An antibody Fv against an Enterococcus antitoxin VbhA domain-containing protein

The binder covers a mostly helical surface of this Enterococcus antitoxin VbhA domain-containing protein. One stretch offers aliphatic, polar and acidic side chains, and another, near the C terminus, mixes aromatic rings with charges. All structures and binding effects here are computed, presumably reasonable guesses rather than measurements.

Target sequence: MDKSINKLVRNYQLEKANLANTKQKIISAVLEGLVNQTEAMTVKEAREYINETFNQYCGIEEIRADVTKNFEEYISHRKLFS

Starting design: VH: QVQLQESGPGLVKPSETLSLTCTVSGFKESRKYEHWVRQAPGKGLEWLGVIDYDENSYYNTPFTSRLTISVDTSKNQFSLKLSSVTAADTAVYYCARDSKLYFDHWGQGTLVTVSS VL: EIVLTQSPDFQSVTPKEKVTITCRASQSVGFFLHWYQQKPDQSPKLLIKHITMQQSGIPSRFSGSGSGTDFTLTINSLEAEDAATYYCQQMPSYPYTFGQGTKLEIK

Backbone model:
Amino acid sequence: MDKSINKLVRNYQLEKANLANTKQKIISAVLEGLVNQTEAMTVKEAREYINETFNQYCGIEEIRADVTKNFEEYISHRKLFS
Amino acid sequence: QVQLQESGPGLVKPSETLSLTCTVSGFKESRKYEHWVRQAPGKGLEWLGVIDYDENSYYNTPFTSRLTISVDTSKNQFSLKLSSVTAADTAVYYCARDSKLYFDHWGQGTLVTVSS
Amino acid sequence: EIVLTQSPDFQSVTPKEKVTITCRASQSVGFFLHWYQQKPDQSPKLLIKHITMQQSGIPSRFSGSGSGTDFTLTINSLEAEDAATYYCQQMPSYPYTFGQGTKLEIK
């Protein structure tokens, strides 16, 4: 019993880690795409672009929140056109 | 292709000012950030400071009183001046460019030795 | 100031083996964690940006993972040309900081 339970716990931990890694890959790829697509935009245009393209269509709230948070941090450090 | 190249004297006497220039070529758009990074022999990378396209400068804390980074847009150059140097300032000095919060272009590096 | 601590400082590795280098940040760096490779007498070269994104032209054997404060660079099947020093780096928090570096040598 203890050995079979230990195997199930290890498998659960592995699957949880794989899911977290996949989530990170999605967020990083989306963020890179947004940074590239908004390079020549004003802050207002960039925020509208995110709302119209990604945040409007992504059904996974935690990914949307993470993308939005990190993009806002990015533009707080990079002056877009005004 | 964006290319960066450092230039300046390889030997500087203690207490004097280290002065380097980075020339940027293959460049069309100017909304980029220009950085200086150094590496003492056998040691790791140390960020010194940055100048943005509006010519605002930000310096690493130990260097705020000795470091000046400036730009000459007419020559596509930016420069570093580090005053009151000591042997501890002996290093390879790199210029580096970022536009998206990572260093995607680096110069070749130039060794500056501080010695009598 | 955000301190980045890499592990190990040095590793001697046999070709074809998997290599894992870790980077721990003293506080969260969000997605702005990057990896650079520096071969002897060369400038650093960007390998991985935004934790997991390979820079153009980088071999697929290099991958990045992690989140928050704990990050990993993985070389899945080491090649002899991968002998270098590897640095993690955070941006945008001033002052921008690098890890102390991890030197890989080939056995």
């Amino acid at each position: 019993m203890d050995k079979s339970i230990n195997k199930l716990v290890r498998n659960y931990q592995l699957e949880k880690a794989n899911l977290a890694n996949t989530k990170q890959k999605i967020i990083s790829a989306v963020l890179e795409g947004l940074v590239n697509q908004t390079e020549a935009m004003t802050v207002k245009e960039a925020r509208e672009y995110i709302n119209e393209t990604f945040n409007q269509y992504c059904g996974i709230e935690e990914i949307r929140a993470d993308v939005t948070k990190n993009f806002e941090e990015y533009i707080s450090h990079r002056k877009l056109f005004s | 292709q964006v290319q960066l190249q450092e230039s300046g004297p390889g030997l500087v006497k203690p207490s004097e000012t280290l002065s380097l220039t980075c020339t940027v070529s293959g460049f069309k758009e100017s909304r980029k950030y220009e950085h200086w990074v150094r590496q003492a022999p056998g040691k790791g990378l140390e960020w010194l400071g940055v100048i943005d396209y509006d010519e605002n400068s930000y310096y690493n804390t130990p260097f705020t009183s000795r470091l000046t980074i400036s730009v000459d847009t007419s020559k596509n150059q930016f420069s570093l001046k580090l005053s009151s140097v000591t042997a501890a300032d002996t290093a390879v000095y790199y210029c580096a460019r970022d536009s998206k919060l990572y260093f995607d272009h680096w110069g070749q590096g130039t060794l500056v030795t501080v010695s009598s | 100031e955000i301190v980045l601590t890499q592990s190990p400082d040095f590793q001697s590795v046999t070709p074809k083996e998997k290599v894992t280098i870790t980077c721990r940040a003293s506080q969260s760096v969000g997605f702005f964690l990057h990896w650079y490779q520096q071969k002897p007498d060369q400038s650093p070269k960007l390998l991985i940006k935004h934790i997991t994104m390979q820079q153009s032209g980088i071999p697929s054997r290099f991958s990045g993972s992690g989140s928050g404060t704990d990050f990993t660079l993985t070389i899945n099947s080491l090649e002899a040309e991968d002998a270098a020093t590897y640095y993690c780096q955070q941006m945008p928090s001033y002052p921008y900081t690098f890890g102390q570096g991890t030197k890989l040598e080939i056995k």

Binder residues are marked HC (heavy chain) or LC (light chain), and unmarked residues are the target's. Numbering is sequential along each chain.

For this binder, LC Gly30→Gln + LC Phe31→Thr + LC Pro92→Leu is predicted to help binding. LC Thr31 keeps the phenylalanine's contact with Leu31 and adds hydrogen bonds to Gln24 and Asn70, so a small hydroxyl side chain may suit this partly polar spot. LC Gln30 reaches Lys69. Where proline rested against His77, LC Leu92 hydrogen-bonds to it through the backbone and lies against Glu73. This becomes the running best.

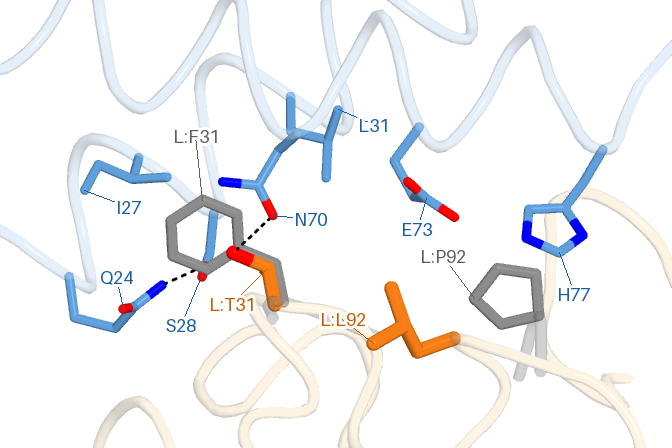
LC Phe31→Thr and LC Pro92→Leu near Gln24, Asn70, Glu73 and His77, with old side chains gray, new ones orange and target residues blue. The close-ups each come from a single predicted structure, whose polar contacts are dashed; the text counts only contacts that most of the models share.

The HC Tyr58→His + HC Lys100→Arg design has lower predicted affinity than the running best. Arginine keeps lysine's contacts with Val35, Asn36 and Glu39 and adds a salt bridge to Glu32, while HC position 58 has no steady contact either way. These local contacts do not explain the decline, though elsewhere LC His50 loses Leu31.

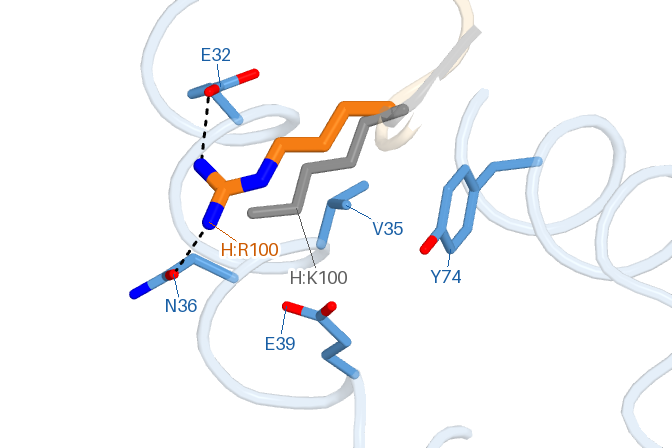
HC Lys100→Arg beside Glu32, Val35, Asn36 and Glu39.

The HC Lys100→Arg + HC Leu101→Val mutant looks like a large step backward in the prediction. HC Leu101 lies against Tyr74, His77 and Arg78, which the shorter valine may struggle to span. The variant cannot be placed reliably, so its contacts are unknown.

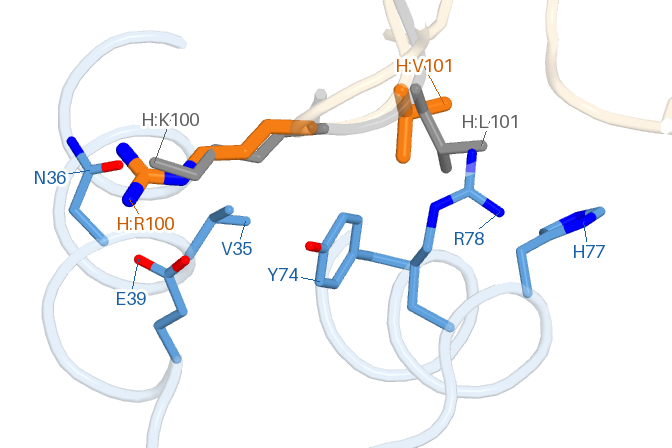
HC Lys100→Arg + HC Leu101→Val laid onto the earlier pose, near Val35, Glu39, Tyr74 and Arg78.

Relative to the running best, HC Tyr33→Ile + HC Asp54→Asn + HC Lys100→Arg is predicted to disfavor complex formation. HC Ile33 trades the tyrosine's Arg78 packing and Lys79 backbone hydrogen bond for contact with Phe81. HC Asn54 bonds to the Ser82 backbone, and HC Arg100 pairs with Glu32 instead of Glu39. No single swap can be blamed.

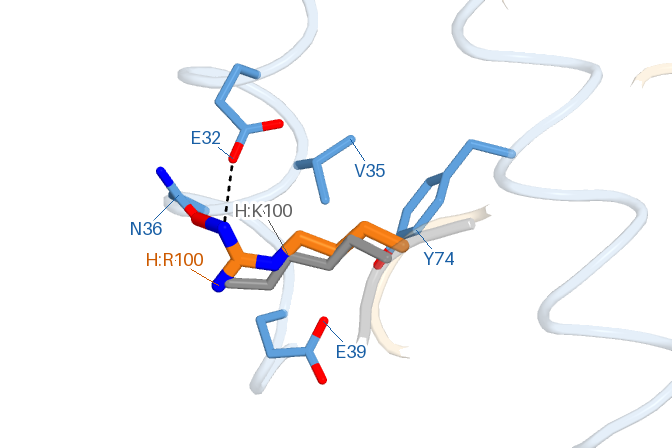
HC Lys100→Arg with Glu32, Asn36 and Glu39.

HC Asp52→Ala + LC Leu92→Lys is expected to help binding. LC Lys92 keeps leucine's Glu73 packing and backbone bond to His77 while adding a salt bridge to Glu73, plausibly because lysine offers both a hydrocarbon stem and a positive tip. HC Ala52 gives up a salt bridge to Lys79, and elsewhere HC Lys100 gains one to Glu32. Both swaps carry forward.

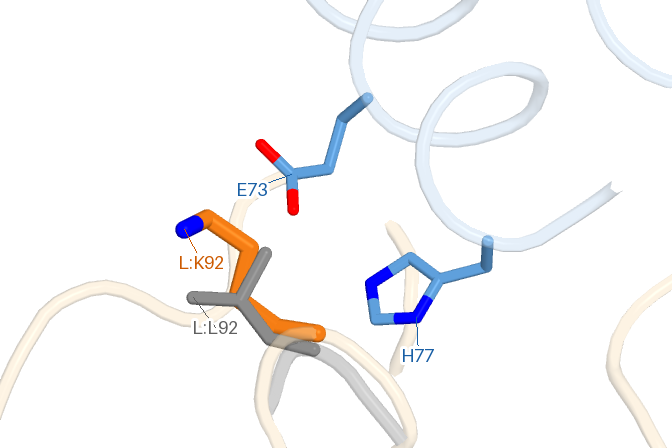
LC Leu92→Lys beside Glu73 and His77.

With HC Tyr58→His + HC Asp98→Glu + HC Lys100→Arg, computed affinity is lower than for the running best. HC Asp98 pairs with Arg78, but the longer glutamate finds no steady partner despite its matching charge. HC Arg100 bridges both Glu32 and Glu39, and HC position 58 again makes no lasting contact.

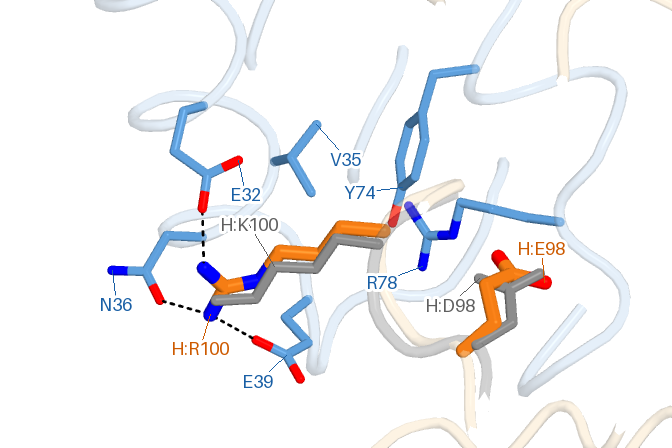
HC Asp98→Glu and HC Lys100→Arg near Glu32, Glu39 and Arg78.

On the updated running best, HC Lys100→Arg + HC Leu101→Val again looks like a large predicted setback. HC Val101 holds Tyr74 and His77 but loses Arg78, and LC Thr31 loses its bond to Gln24. Arginine's added salt bridge to Glu39 apparently does not compensate.

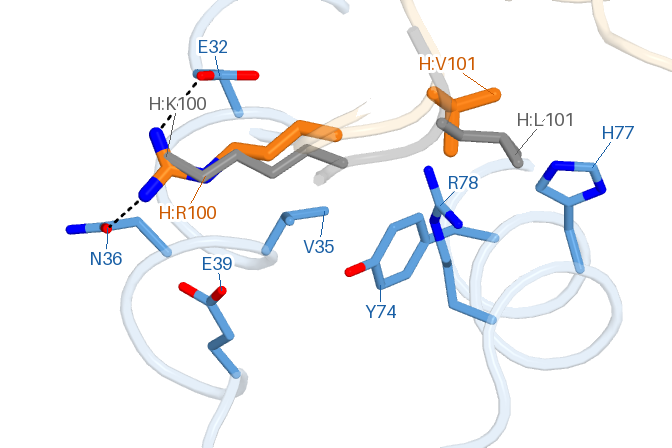
HC Lys100→Arg + HC Leu101→Val with Glu39, Tyr74, His77 and Arg78.

As modelled, HC Lys100→Thr + LC Gln30→Tyr + LC Thr52→Glu strongly disfavors complex formation. The swaps remove the lysine that pairs with Glu32, the glutamine lying against Lys69 and Glu73, and the threonine that bonds to Ser28. Losing a positive charge beside an acidic patch may contribute, but the complex is too uncertain to assign new contacts.

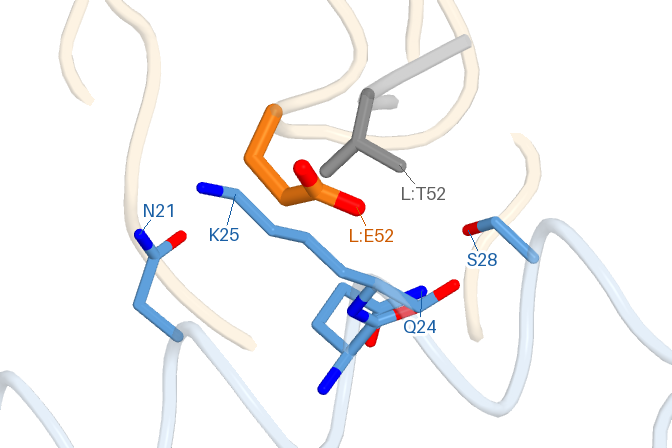
LC Thr52→Glu near Asn21, Gln24, Lys25 and Ser28.

For this binder, HC Asp98→Glu + HC Lys100→Arg is predicted to hinder binding. Glutamate again drops the Arg78 salt bridge while arginine adds one to Glu39. The pair is thus unfavorable even without the HC Tyr58 swap, though their separate effects remain unknown.

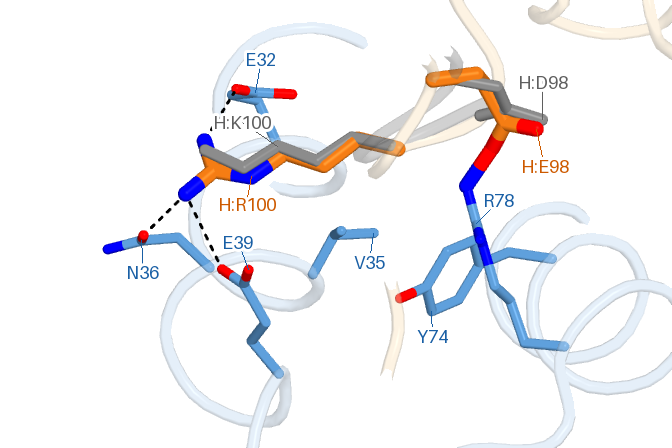
HC Asp98→Glu + HC Lys100→Arg beside Glu32, Asn36, Glu39 and Arg78.

The HC Leu101→Val + LC Met53→Ile design has lower expected affinity than the running best. Of leucine's three partners, HC Val101 keeps only Tyr74. LC Ile53 stays against Ser28 and Ala29 but leaves Glu32, which also loses its bonds to HC Lys100 and HC Tyr102. Valine's shorter reach is again a plausible cause.

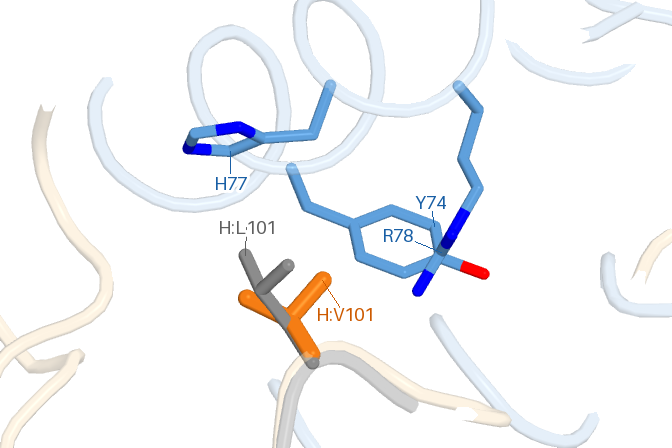
HC Leu101→Val with Tyr74, His77 and Arg78.

The HC Tyr33→Asn + HC Lys100→Asn + LC Phe32→Ile mutant looks like a large step backward in the model. It gives up one ring against Arg78, the charge facing Glu32, and another ring spanning Leu31, Asn70, Glu73 and Tyr74. Smaller side chains may leave these surfaces uncovered, though no dependable binding arrangement emerges to confirm that.

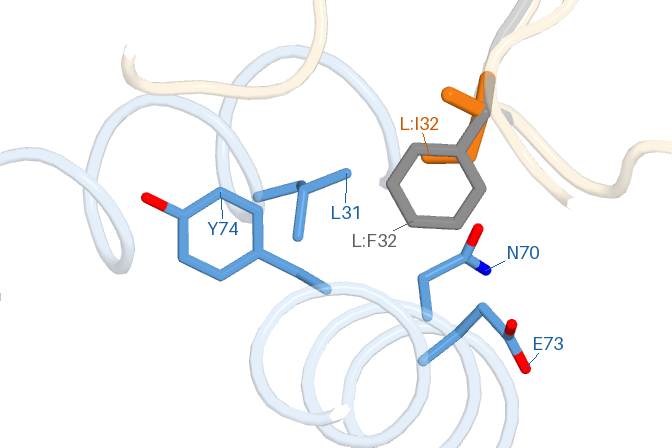
LC Phe32→Ile laid onto the earlier pose, near Leu31, Asn70, Glu73 and Tyr74.

Relative to the running best, HC Lys100→Arg + HC Leu101→Ala + LC Thr31→Val is computed to disfavor complex formation by a wide margin. Arginine retains lysine's partners, but HC Ala101 reaches only Tyr74. LC Val31 has threonine's shape without its hydroxyl, so the packing stays while the side-chain bonds to Gln24 and Asn70 disappear. Either loss could matter.

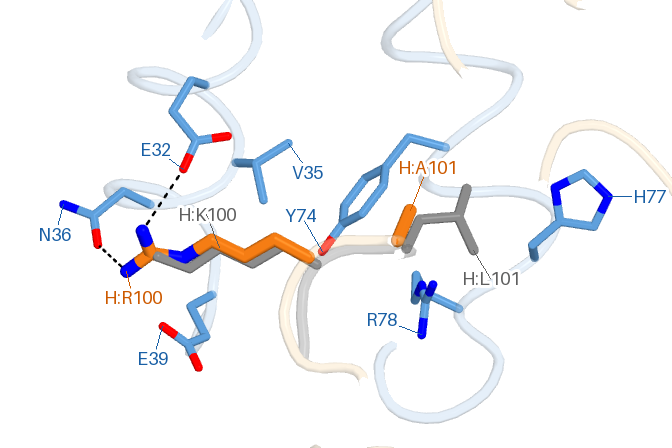
HC Lys100→Arg and HC Leu101→Ala near Glu32, Asn36, Tyr74, His77 and Arg78.

HC Lys32→His + LC Phe32→Gln + LC His50→Tyr is predicted to be about binding-neutral. HC His32 drops the Glu39 salt bridge, and LC Gln32 only grazes Leu31 and Tyr74 where phenylalanine made broad contact. LC Tyr50 keeps histidine's Ser28 and Leu31 contacts and also leans on Glu32, perhaps offsetting those losses. The running best is unchanged.

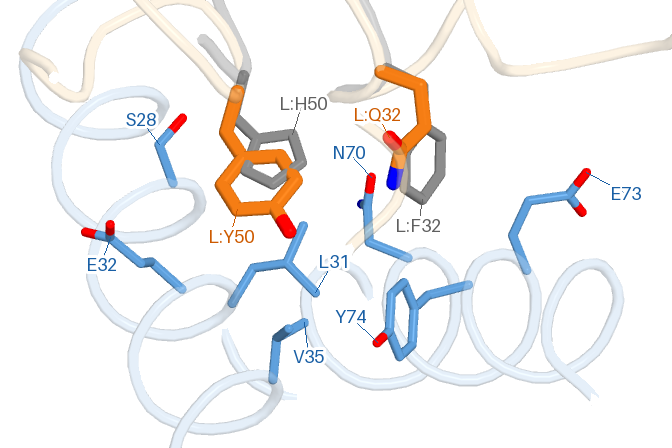
LC Phe32→Gln and LC His50→Tyr beside Ser28, Leu31, Glu32 and Tyr74.

With LC Thr31→Phe + LC Met53→Thr + LC Tyr94→Leu, modelled affinity is far lower than for the running best. Restoring phenylalanine removes the side-chain bonds to Gln24 and Asn70. LC Thr53 scarcely reaches Ser28 and Ala29 and misses Glu32, all of which methionine covered. LC Leu94 meets Phe81 instead of His77, and elsewhere HC Asp98 and HC Lys100 lose their salt bridges.

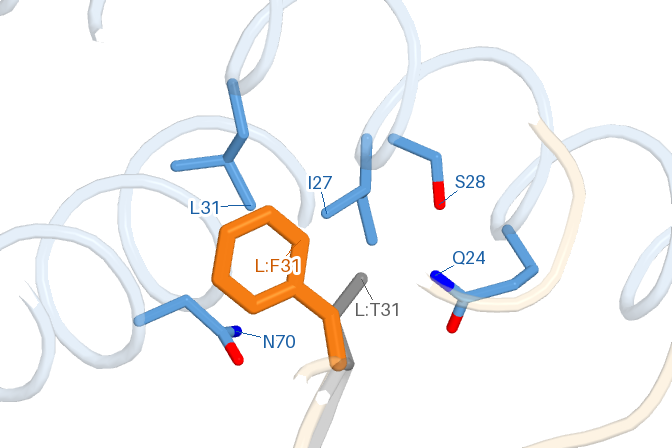
LC Thr31→Phe among Gln24, Ile27, Ser28, Leu31 and Asn70.

The HC Arg31→Lys + HC Asp98→Gln mutant looks like a large predicted setback. Arginine's contact with Phe81 and aspartate's salt bridge to Arg78 both vanish, and neither replacement finds a lasting partner. HC Val50, HC Ala52 and LC Tyr94 gather around Phe81, apparently without making up the difference.

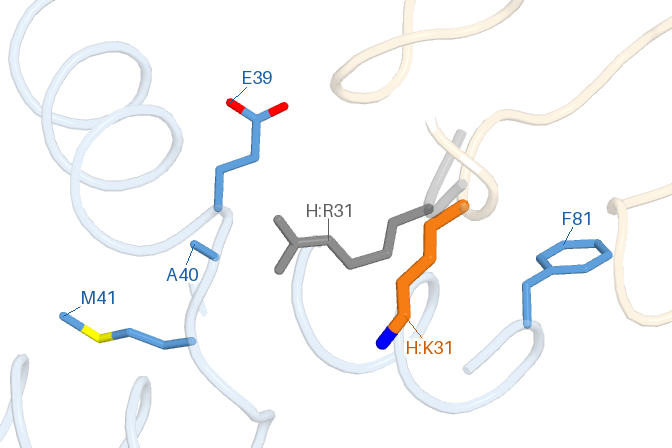
HC Arg31→Lys near Glu39, Ala40, Met41 and Phe81.

Relative to the running best, HC Asp54→Ser + LC Met53→Ile + LC Tyr94→Leu is predicted to favor complex formation. HC Ser54 bonds to the Phe81 backbone, where aspartate had no steady partner. LC Leu94 trades His77 for Phe81, joined there by HC Val50, while LC Ile53 keeps Ser28 and Glu32 but leaves Ala29. Enclosing Phe81 may outweigh the lost salt bridges from HC Lys32 to Glu39 and HC Asp98 to Arg78. Both LC swaps also appear in poorer designs, so the credit belongs to the combination, which carries forward.

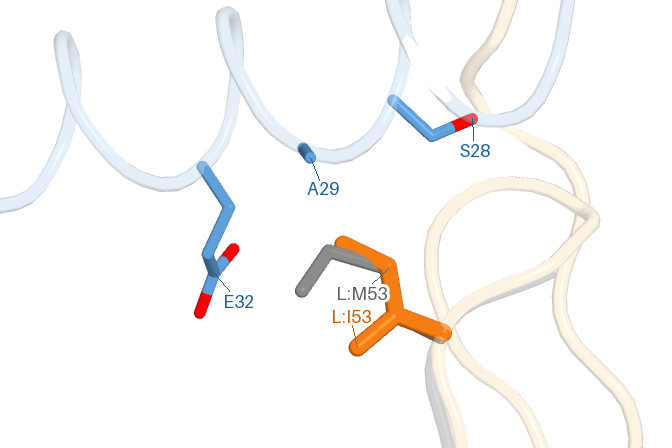
LC Met53→Ile beside Ser28, Ala29 and Glu32.

For this binder, HC Arg31→Asn + HC Ser54→Asn + LC Gln30→Arg is expected to hinder binding. The shorter HC Asn31 loses arginine's hydrogen bonds to the Glu39 and Met41 backbones, and LC Leu94 slips off Phe81. HC Asn54 adds a bond to the Ser82 backbone and LC Arg30 a salt bridge to Glu73, but these gains seem too small to compensate.

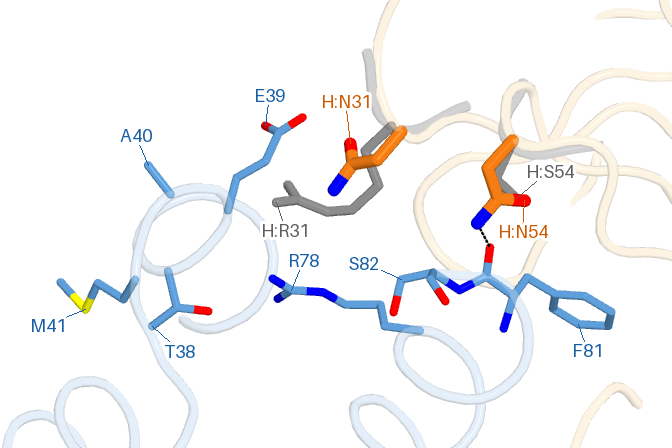
HC Arg31→Asn and HC Ser54→Asn near Glu39, Met41, Arg78, Phe81 and Ser82.

The best design overall carries HC Asp52→Ala + HC Asp54→Ser + LC Gly30→Gln + LC Phe31→Thr + LC Met53→Ile + LC Pro92→Lys + LC Tyr94→Leu. It is predicted to bind far better than the start, and its interface is modelled with confidence.

Final design: VH: QVQLQESGPGLVKPSETLSLTCTVSGFKESRKYEHWVRQAPGKGLEWLGVIAYSENSYYNTPFTSRLTISVDTSKNQFSLKLSSVTAADTAVYYCARDSKLYFDHWGQGTLVTVSS VL: EIVLTQSPDFQSVTPKEKVTITCRASQSVQTFLHWYQQKPDQSPKLLIKHITIQQSGIPSRFSGSGSGTDFTLTINSLEAEDAATYYCQQMKSLPYTFGQGTKLEIK

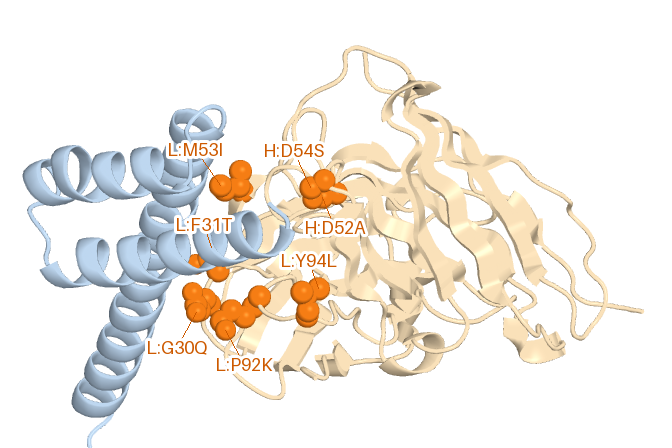
The whole final complex, with the target pale blue, the binder pale orange and side chains that differ from the start as orange spheres.

On the light chain, the predictions favor a small hydroxyl side chain at LC 31 for Gln24 and Asn70, a lysine at LC 92 for Glu73, and a sizeable hydrophobic residue at LC 53 over Ser28 and Glu32. Around Phe81 they favor hydrophobic packing from LC Leu94 and HC Val50, together with a small hydrogen-bonding residue at HC 54. The heavy chain does best with leucine at HC 101 against Tyr74 and His77, lysine at HC 100 beside Val35 and Asn36, and arginine at HC 31 reaching the Glu39 and Met41 backbones.

The predictions argue against shortening HC Leu101, removing the LC Thr31 hydroxyl, or replacing HC Arg31, HC Asp98 or HC Lys100, even with a residue of the same charge. An added salt bridge is no guarantee of a better design. Because the swaps all come in groups, each preference for a single position remains an inference.